The target is a VOC family protein from Variovorax, possibly a single domain of it: MARVLIHLHASDIPGSIEFYRNFGFSLATDDVDGSGLRIARMTHSSAPSLVLNFRDNNSLLRAYKEVDGADLPVVAFGLISSWDEEFFGWQDLIFKSFSDLVIRNVSQPYGEWIYLKDPAGNNILFANSDFY

The starting design is a 94-residue minibinder: MLEELREALEELLEEAEEEGKSPFEAFRLAKEVAIEFAEEYADDDEDEDFVIELKNRDGSARFVFAFNAKKDPKVFEYDKGKKGIRLPYDFYNN

Modelled complex:
Amino acid sequence: MARVLIHLHASDIPGSIEFYRNFGFSLATDDVDGSGLRIARMTHSSAPSLVLNFRDNNSLLRAYKEVDGADLPVVAFGLISSWDEEFFGWQDLIFKSFSDLVIRNVSQPYGEWIYLKDPAGNNILFANSDFY
Amino acid sequence: MLEELREALEELLEEAEEEGKSPFEAFRLAKEVAIEFAEEYADDDEDEDFVIELKNRDGSARFVFAFNAKKDPKVFEYDKGKKGIRLPYDFYNN
């Protein structure tokens, strides 16, 4: 079974792990490789093919530079769920505890899209929509 | 009805800023007002799409309120950018 690996910048790996635990991610590994580079990996039960790979590499943040003419933020990944307890849990948490991290929000009667800049500077999306 | 909504949203956003609320918190409050307005005037005889675009005082945030009084789809956008109005693809399908 194929999996999706997403590389994310994290200068404070424990801080990034804690942030993503709020959204249903779980730590799978947190090891130092043969070159001394710390790498942490997280997975999500609602998206079992998705693997987040945290490393201290701020050059990864270049992917999120604003582009003239672009109508959407570039994101590392997006989690899309139906209108259910999972998405409403994400929405409540974001609006109450991480509202300053929101870089774009689009609300529709049948879908909501919340774009965040996480504490390490990565762009991510949490959404629900009936179109998938 | 559009002028009344625009004025109400402008006042609300200015008051929120003066109270020290973040631009996103101000947007959430304005969205609630726009939804209530749309629900009260859903039977308006005007069948016209319209868009209200506002910015906060320093221009660091853009707010979009788009709807048609006779149609269901309503789109509300908050953007920490300086780009022009962008409507989601679903708005154009109604």

The site centres on a target strand running from I103 to Q108, with F95 and S99 on a nearby helix. The binder lays its third strand alongside, pairing the backbones of its F76, Y78 and K80 with the target's S107, N105 and I103. Its E77 and D79 form salt bridges with target R104, while its second helix rests F24, F27 and R28 on the patch around target F95 and N105.

All structures here are computed, and every change in binding is a model's estimate of the interface, with nothing measured. Each round edits the parent sequence, meaning the best design so far, and is compared with it.

The first round makes V75K, giving a better predicted binder. On the binder's third strand, valine touched only target Q108, whereas the longer lysine lies against both V106 and Q108. Elsewhere, binder F91 gains a backbone hydrogen bond to Q108 and binder K74 meets target P109. The added packing seems to outweigh placing a positive charge near target R104. V75K joins the parent sequence.

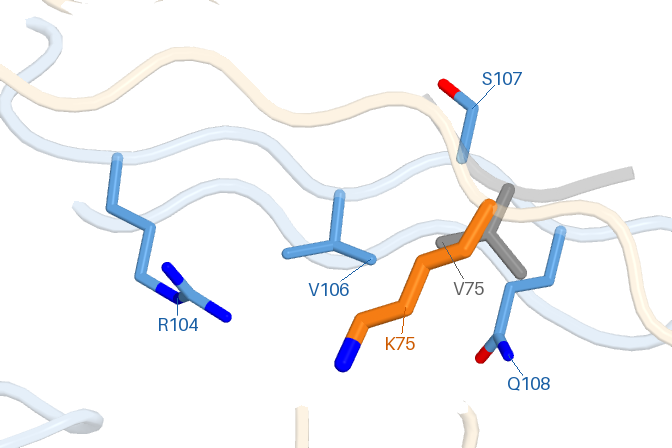
V75K beside target R104, V106, S107 and Q108, with the old side chain in gray, the new one in orange and target residues in blue. These views use one predicted model apiece and draw its polar contacts as dashes; a bond that most other predictions lack is treated as absent in the text.

Next door, F76V yields a far poorer predicted binder, which the model cannot place with confidence. In the parent sequence, F76 hydrogen-bonds to target S107 through its backbone, which valine could also do, so the contacts do not explain the loss. A larger side chain may help hold the binder's own strand in position.

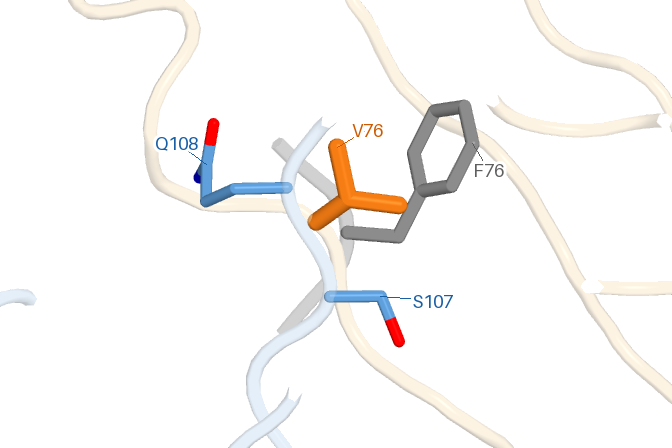
F76V with target S107 and Q108.

With K80E, at the other end of that strand, predicted binding is again far poorer and the docking uncertain. The lysine lies against target I103, pairs with its backbone and donates a hydrogen bond to the backbone of target D100. Glutamate cannot donate that bond, and its negative charge may be unwelcome so near an aspartate.

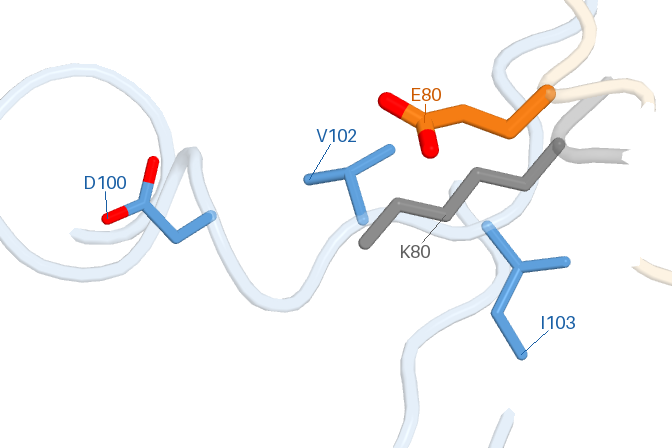
K80E with target D100, V102 and I103.

K80H and N94D together also make a far poorer predicted binder, with no reliable placement. Histidine lacks lysine's reach and dependable charge. N94, the binder's last residue, nestles against target V106 and W113 and hydrogen-bonds with R104, Q108 and Y115, a setting that an extra negative charge could disturb. This round cannot separate the two effects.

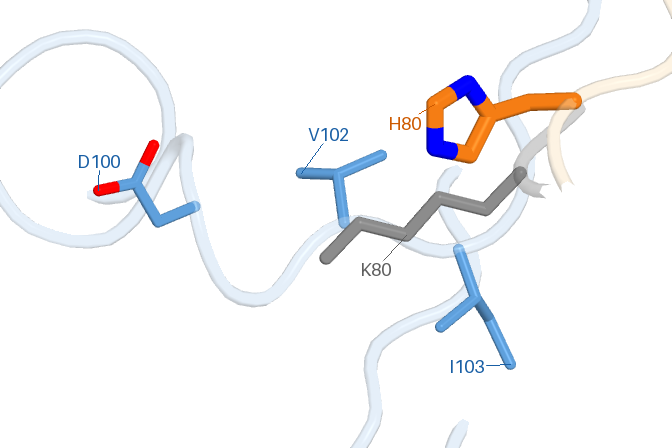
K80H overlaid on the parent's pose, near target D100, V102 and I103.

Y78L produces a far poorer predicted binder whose position on the target is unresolved. Y78 sits in the middle of the paired strand, bonded to the backbone of target N105 and spread across V102, I103 and R104. Leucine keeps the hydrophobic character but probably cannot cover that stretch as a flat ring does.

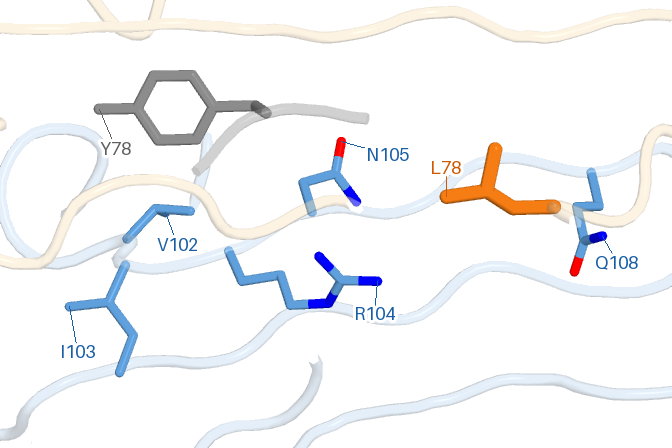
Y78L overlaid on the parent's pose, with target V102 to N105.

The next round pairs E77T with Y78E, and the variant is a far poorer predicted binder. No dependable complex emerges. Binder E77 had formed a salt bridge with target R104 and touched V106. Threonine removes the charge for that bridge, while glutamate at 78 puts a charge where a ring lay on partly hydrophobic surface. Either could be responsible.

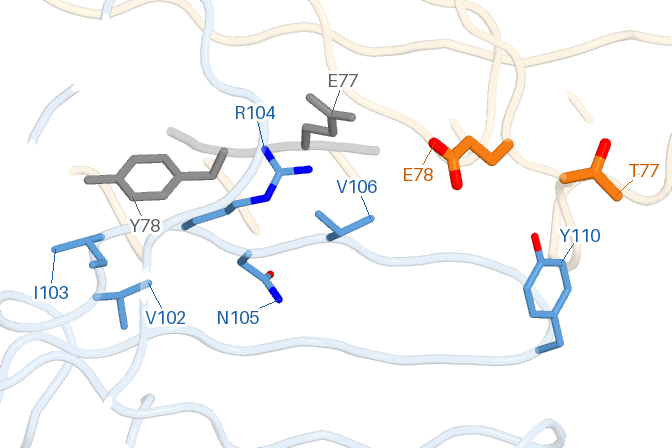
E77T and Y78E overlaid on the parent's pose, with target V102 to V106.

Combining Y78N with D79Y gives another far poorer predicted binder that fails to settle on the target. The ring at 78 becomes a small amide, and binder D79 gives up the charge that pairs with target R104. A tyrosine at 79 is unlikely to replace the one lost, since neighbouring side chains point to opposite faces of a strand.

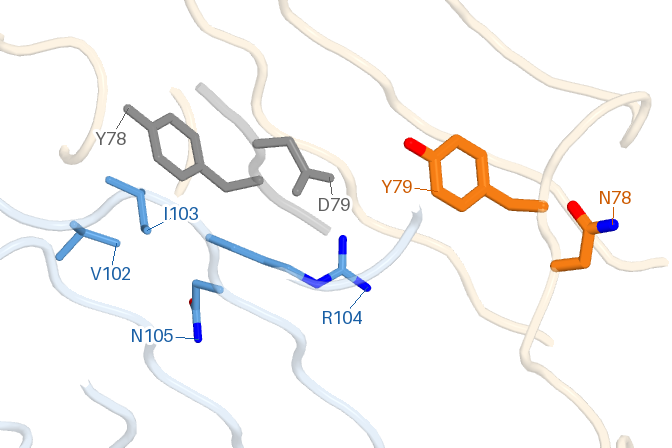
Y78N and D79Y overlaid on the parent's pose, with target V102 to N105.

On its own, Y78S is a far poorer predicted binder, again without a trustworthy pose. Serine retains a hydroxyl but has almost nothing to lay over target V102, I103 and R104. Taken with leucine, this suggests that neither a hydroxyl nor hydrophobicity alone can stand in for tyrosine.

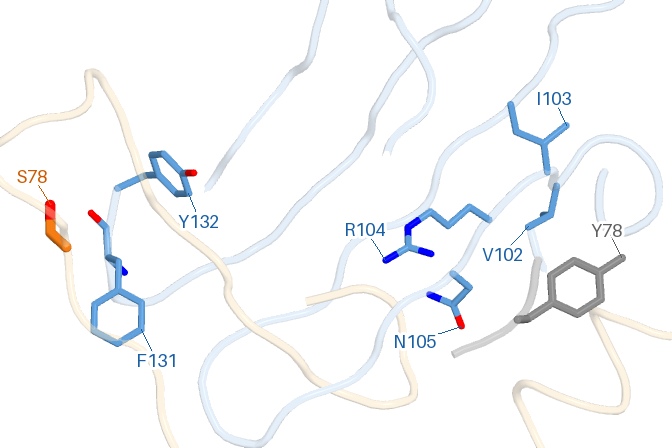
Y78S overlaid on the parent's pose, with target V102 to N105, F131 and Y132.

R62L with K83Y leaves the design a far poorer predicted binder, with no clear docking. R62, on the binder's second strand, sits near the like charge of target R104, and K83, in a binder loop, only grazes target D68. Neither looks like an anchor, so these contacts offer little explanation.

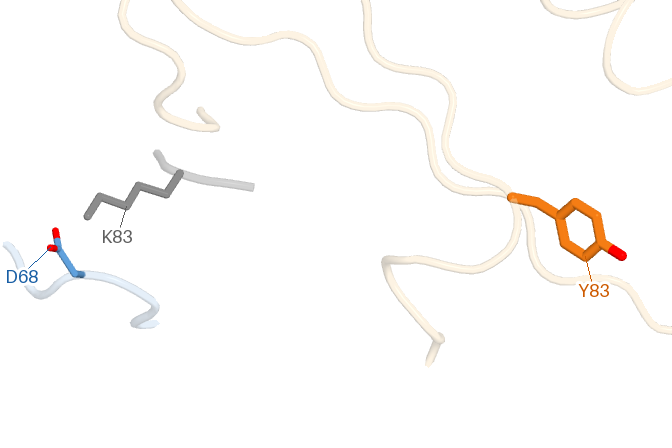
K83Y overlaid on the parent's pose, near target D68.

On the binder's second helix, R28M leaves predicted binding about the same. Methionine rests on target F95 as arginine did and also reaches target Q91, suggesting that a long aliphatic chain suffices here. Nearby contacts reshuffle: binder S22 gains a hydrogen bond to target S99, and binder E25 meets F95 while F24 leaves it. The parent sequence keeps R28.

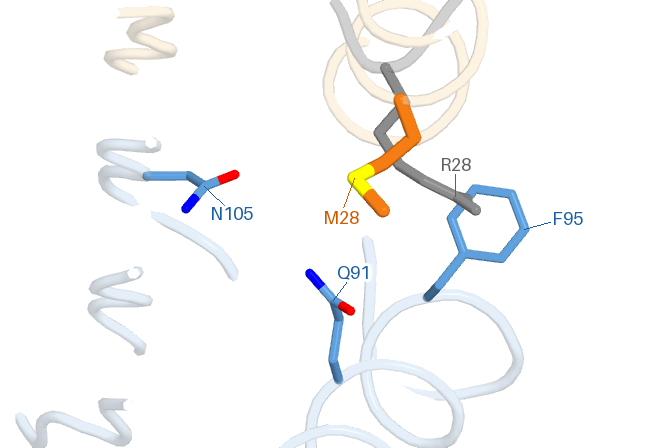
R28M with target Q91, F95 and N105.

K74L and R86L together give a better predicted binder. On the third strand, K74 had packed against target P109, and leucine only skims S107 to P109. In a binder loop, R86 had brushed target G69 and D71, and its replacement makes no lasting contact. Binder N93 does gain a backbone hydrogen bond to target R104, so the benefit may be indirect, through how the binder's tail sits. Neither edit can be credited alone, and both join V75K in the parent sequence.

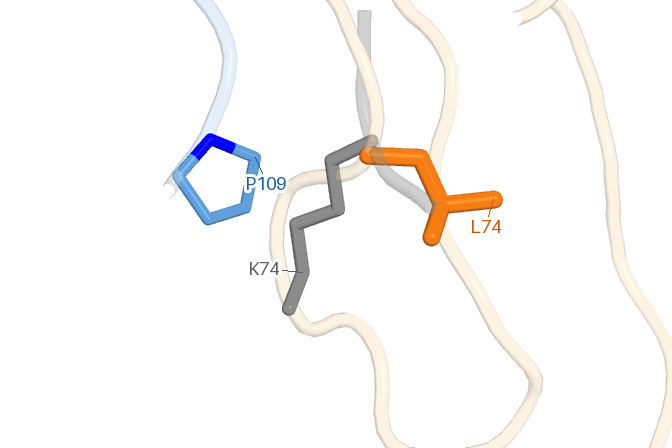
K74L beside target P109.

Y78F with N94S is a poorer predicted binder. Phenylalanine keeps tyrosine's packing and backbone pairing, but serine at 94 loses asparagine's hold on target R104, V106, Q108, W113 and Y115. The rest of the tail loosens too, with binder F91 losing its bond to Q108 and N93 leaving target L72 and R104. The contacts point toward N94S, though a cost from the missing tyrosine hydroxyl cannot be excluded.

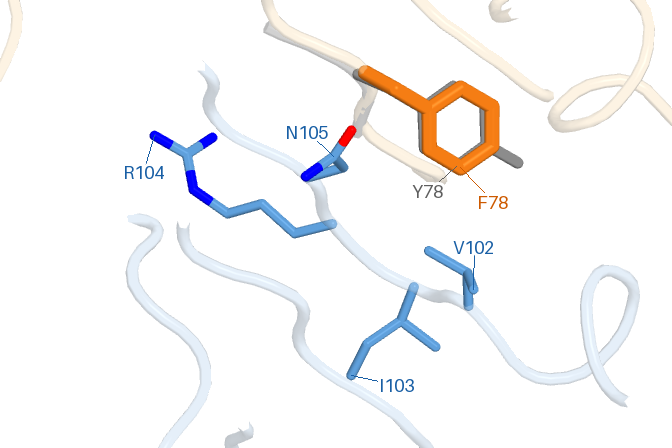
Y78F with target V102 to N105.

Made alone, N94D gives a poorer predicted binder. Aspartate forms a salt bridge with target R104 and still touches V106, but the hydrogen bonds to Q108 and Y115 and the packing on W113 disappear, as does binder N93's hold on L72 and R104. The neutral amide apparently supports a network worth more than the new charge pair.

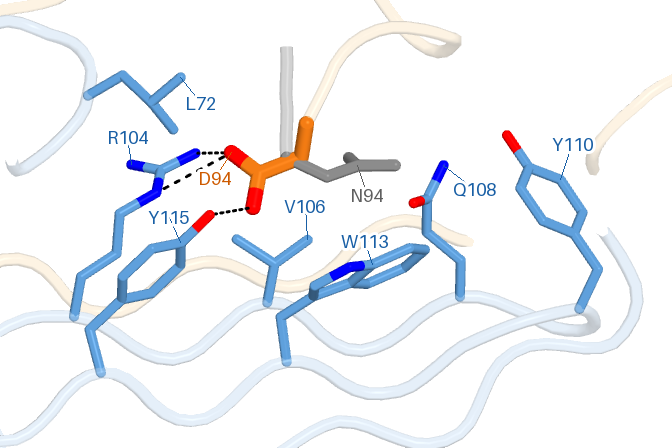
N94D among target L72, R104, V106, Q108, W113 and Y115.

Y78L, now made in the updated parent sequence, is once more a far poorer predicted binder with no credible pose. The leucines at 74 and 86 do not make up for losing the ring over target V102, I103 and R104.

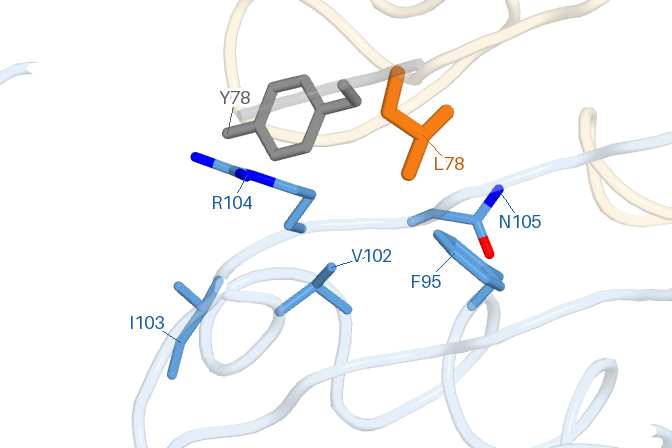
Y78L with target F95 and V102 to N105.

Pairing Y78F with D79L results in a poorer predicted binder. Phenylalanine again preserves the contacts at 78, while leucine at 79 touches target R104 without the salt bridge. The binder shifts, and its F91 and N93 lose contacts with target Q108 and L72. The lost charge pair is a plausible cause, although the edits are not separated.

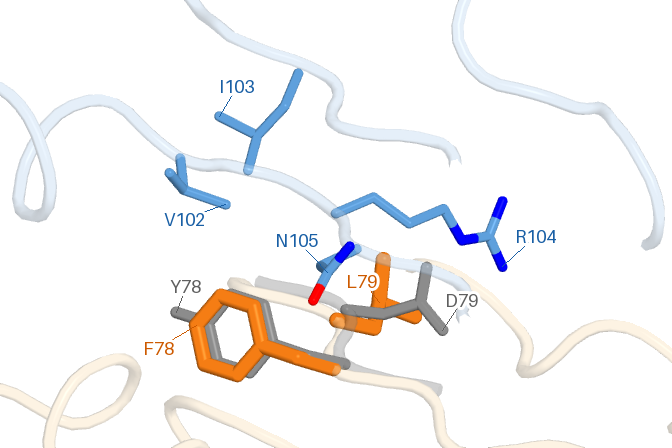
Y78F and D79L with target V102 to N105.

E77N with Y78E makes a far poorer predicted binder, and its placement is indeterminate. As with the earlier threonine and glutamate pair, both the salt bridge to target R104 and the ring are removed. Since other non-aromatic residues at 78 are enough to cause such a drop, this says little about 77 itself.

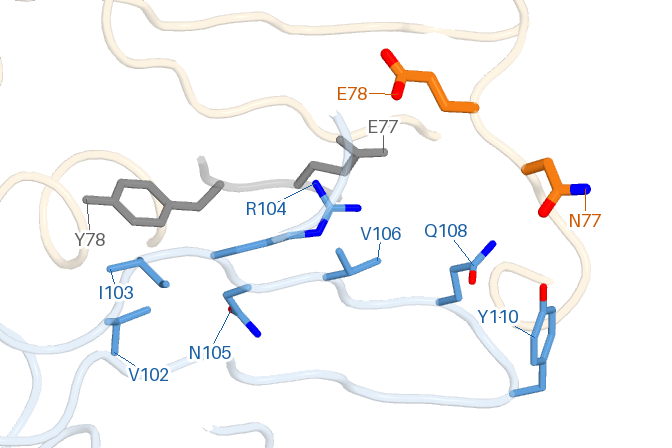
E77N and Y78E overlaid on the parent's pose, with target V102 to V106 and Q108.

Reversing a charge with K75E produces a poorer predicted binder. Locally the exchange looks attractive: glutamate keeps the packing on target V106 and Q108, adds a hydrogen bond to Q108 and removes the like charge near R104. Yet binder F91 loses its own bond to Q108, and N93 lets go of target L72 and R104. Position 75 may matter through its effect on the tail, since the F91 bond first appeared with lysine.

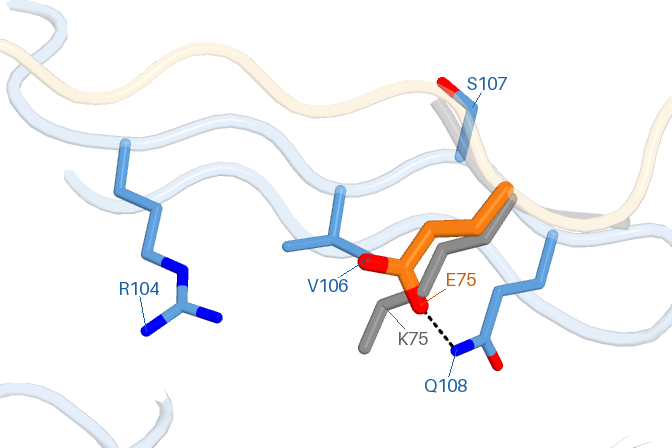
K75E with target R104, V106, S107 and Q108.

S22Y, in the loop before the binder's second helix, is a far poorer predicted binder, and the model finds no convincing complex. Serine makes only glancing contact with target D100, which hardly accounts for the drop. Tyrosine may be too bulky here, or may disturb the start of the helix.

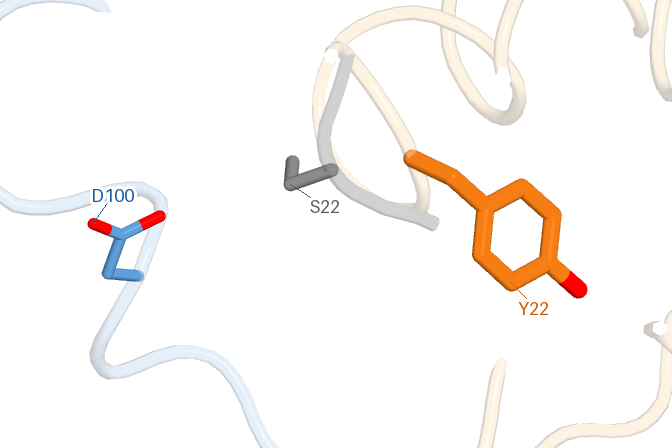
S22Y overlaid on the parent's pose, near target D100.

With F76M and K80Q, the design is a poorer predicted binder. Both backbone pairings, to target S107 and I103, survive, and glutamine still lies against I103. Long, unbranched side chains seem able to preserve the strand pairing. The contacts do not reveal why binding is predicted to weaken, or which edit is responsible.

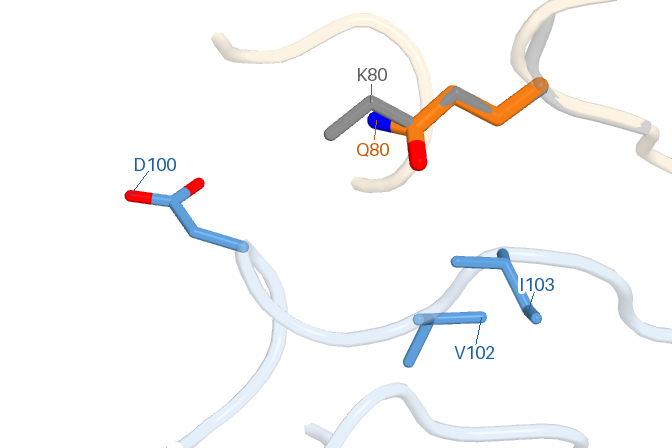
K80Q with target D100, V102 and I103.

The best design carries K74L, V75K and R86L, and is a far better predicted binder than the start, with a confidently modelled interface.

Its sequence is: MLEELREALEELLEEAEEEGKSPFEAFRLAKEVAIEFAEEYADDDEDEDFVIELKNRDGSARFVFAFNAKKDPLKFEYDKGKKGILLPYDFYNN

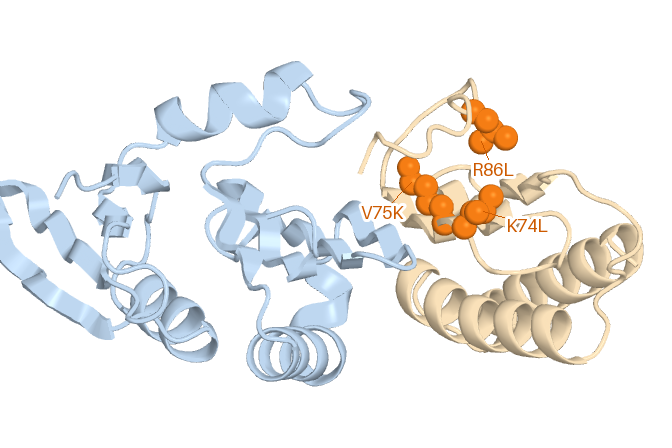
The final complex, with the target in pale blue, the binder in pale orange and the side chains that differ from the start as orange spheres.

The predictions favor a binder that pairs a strand with target I103, N105 and S107 and lays an aromatic ring from position 78 across V102 to R104. Tyrosine is the preferred ring, and phenylalanine keeps the same contacts. Around it they favor phenylalanine at 76, lysine at 75 and 80, and acidic residues at 77 and 79 facing target R104, although those acids are never edited alone. The binder's helix covers the patch at target F95 and N105 with F24, F27 and a long side chain at 28, either arginine or methionine. Its tail does best with N94 against target V106 and W113, supported by F91 and N93, and with the leucine pair at 74 and 86.

The predictions argue against a non-aromatic residue at 78, valine at 76, glutamate at 75 or 80, and a bulky ring at 22. They also disfavor trading the tail's contacts for a new salt bridge or hydrogen bond, however well that bond suits its immediate neighbour.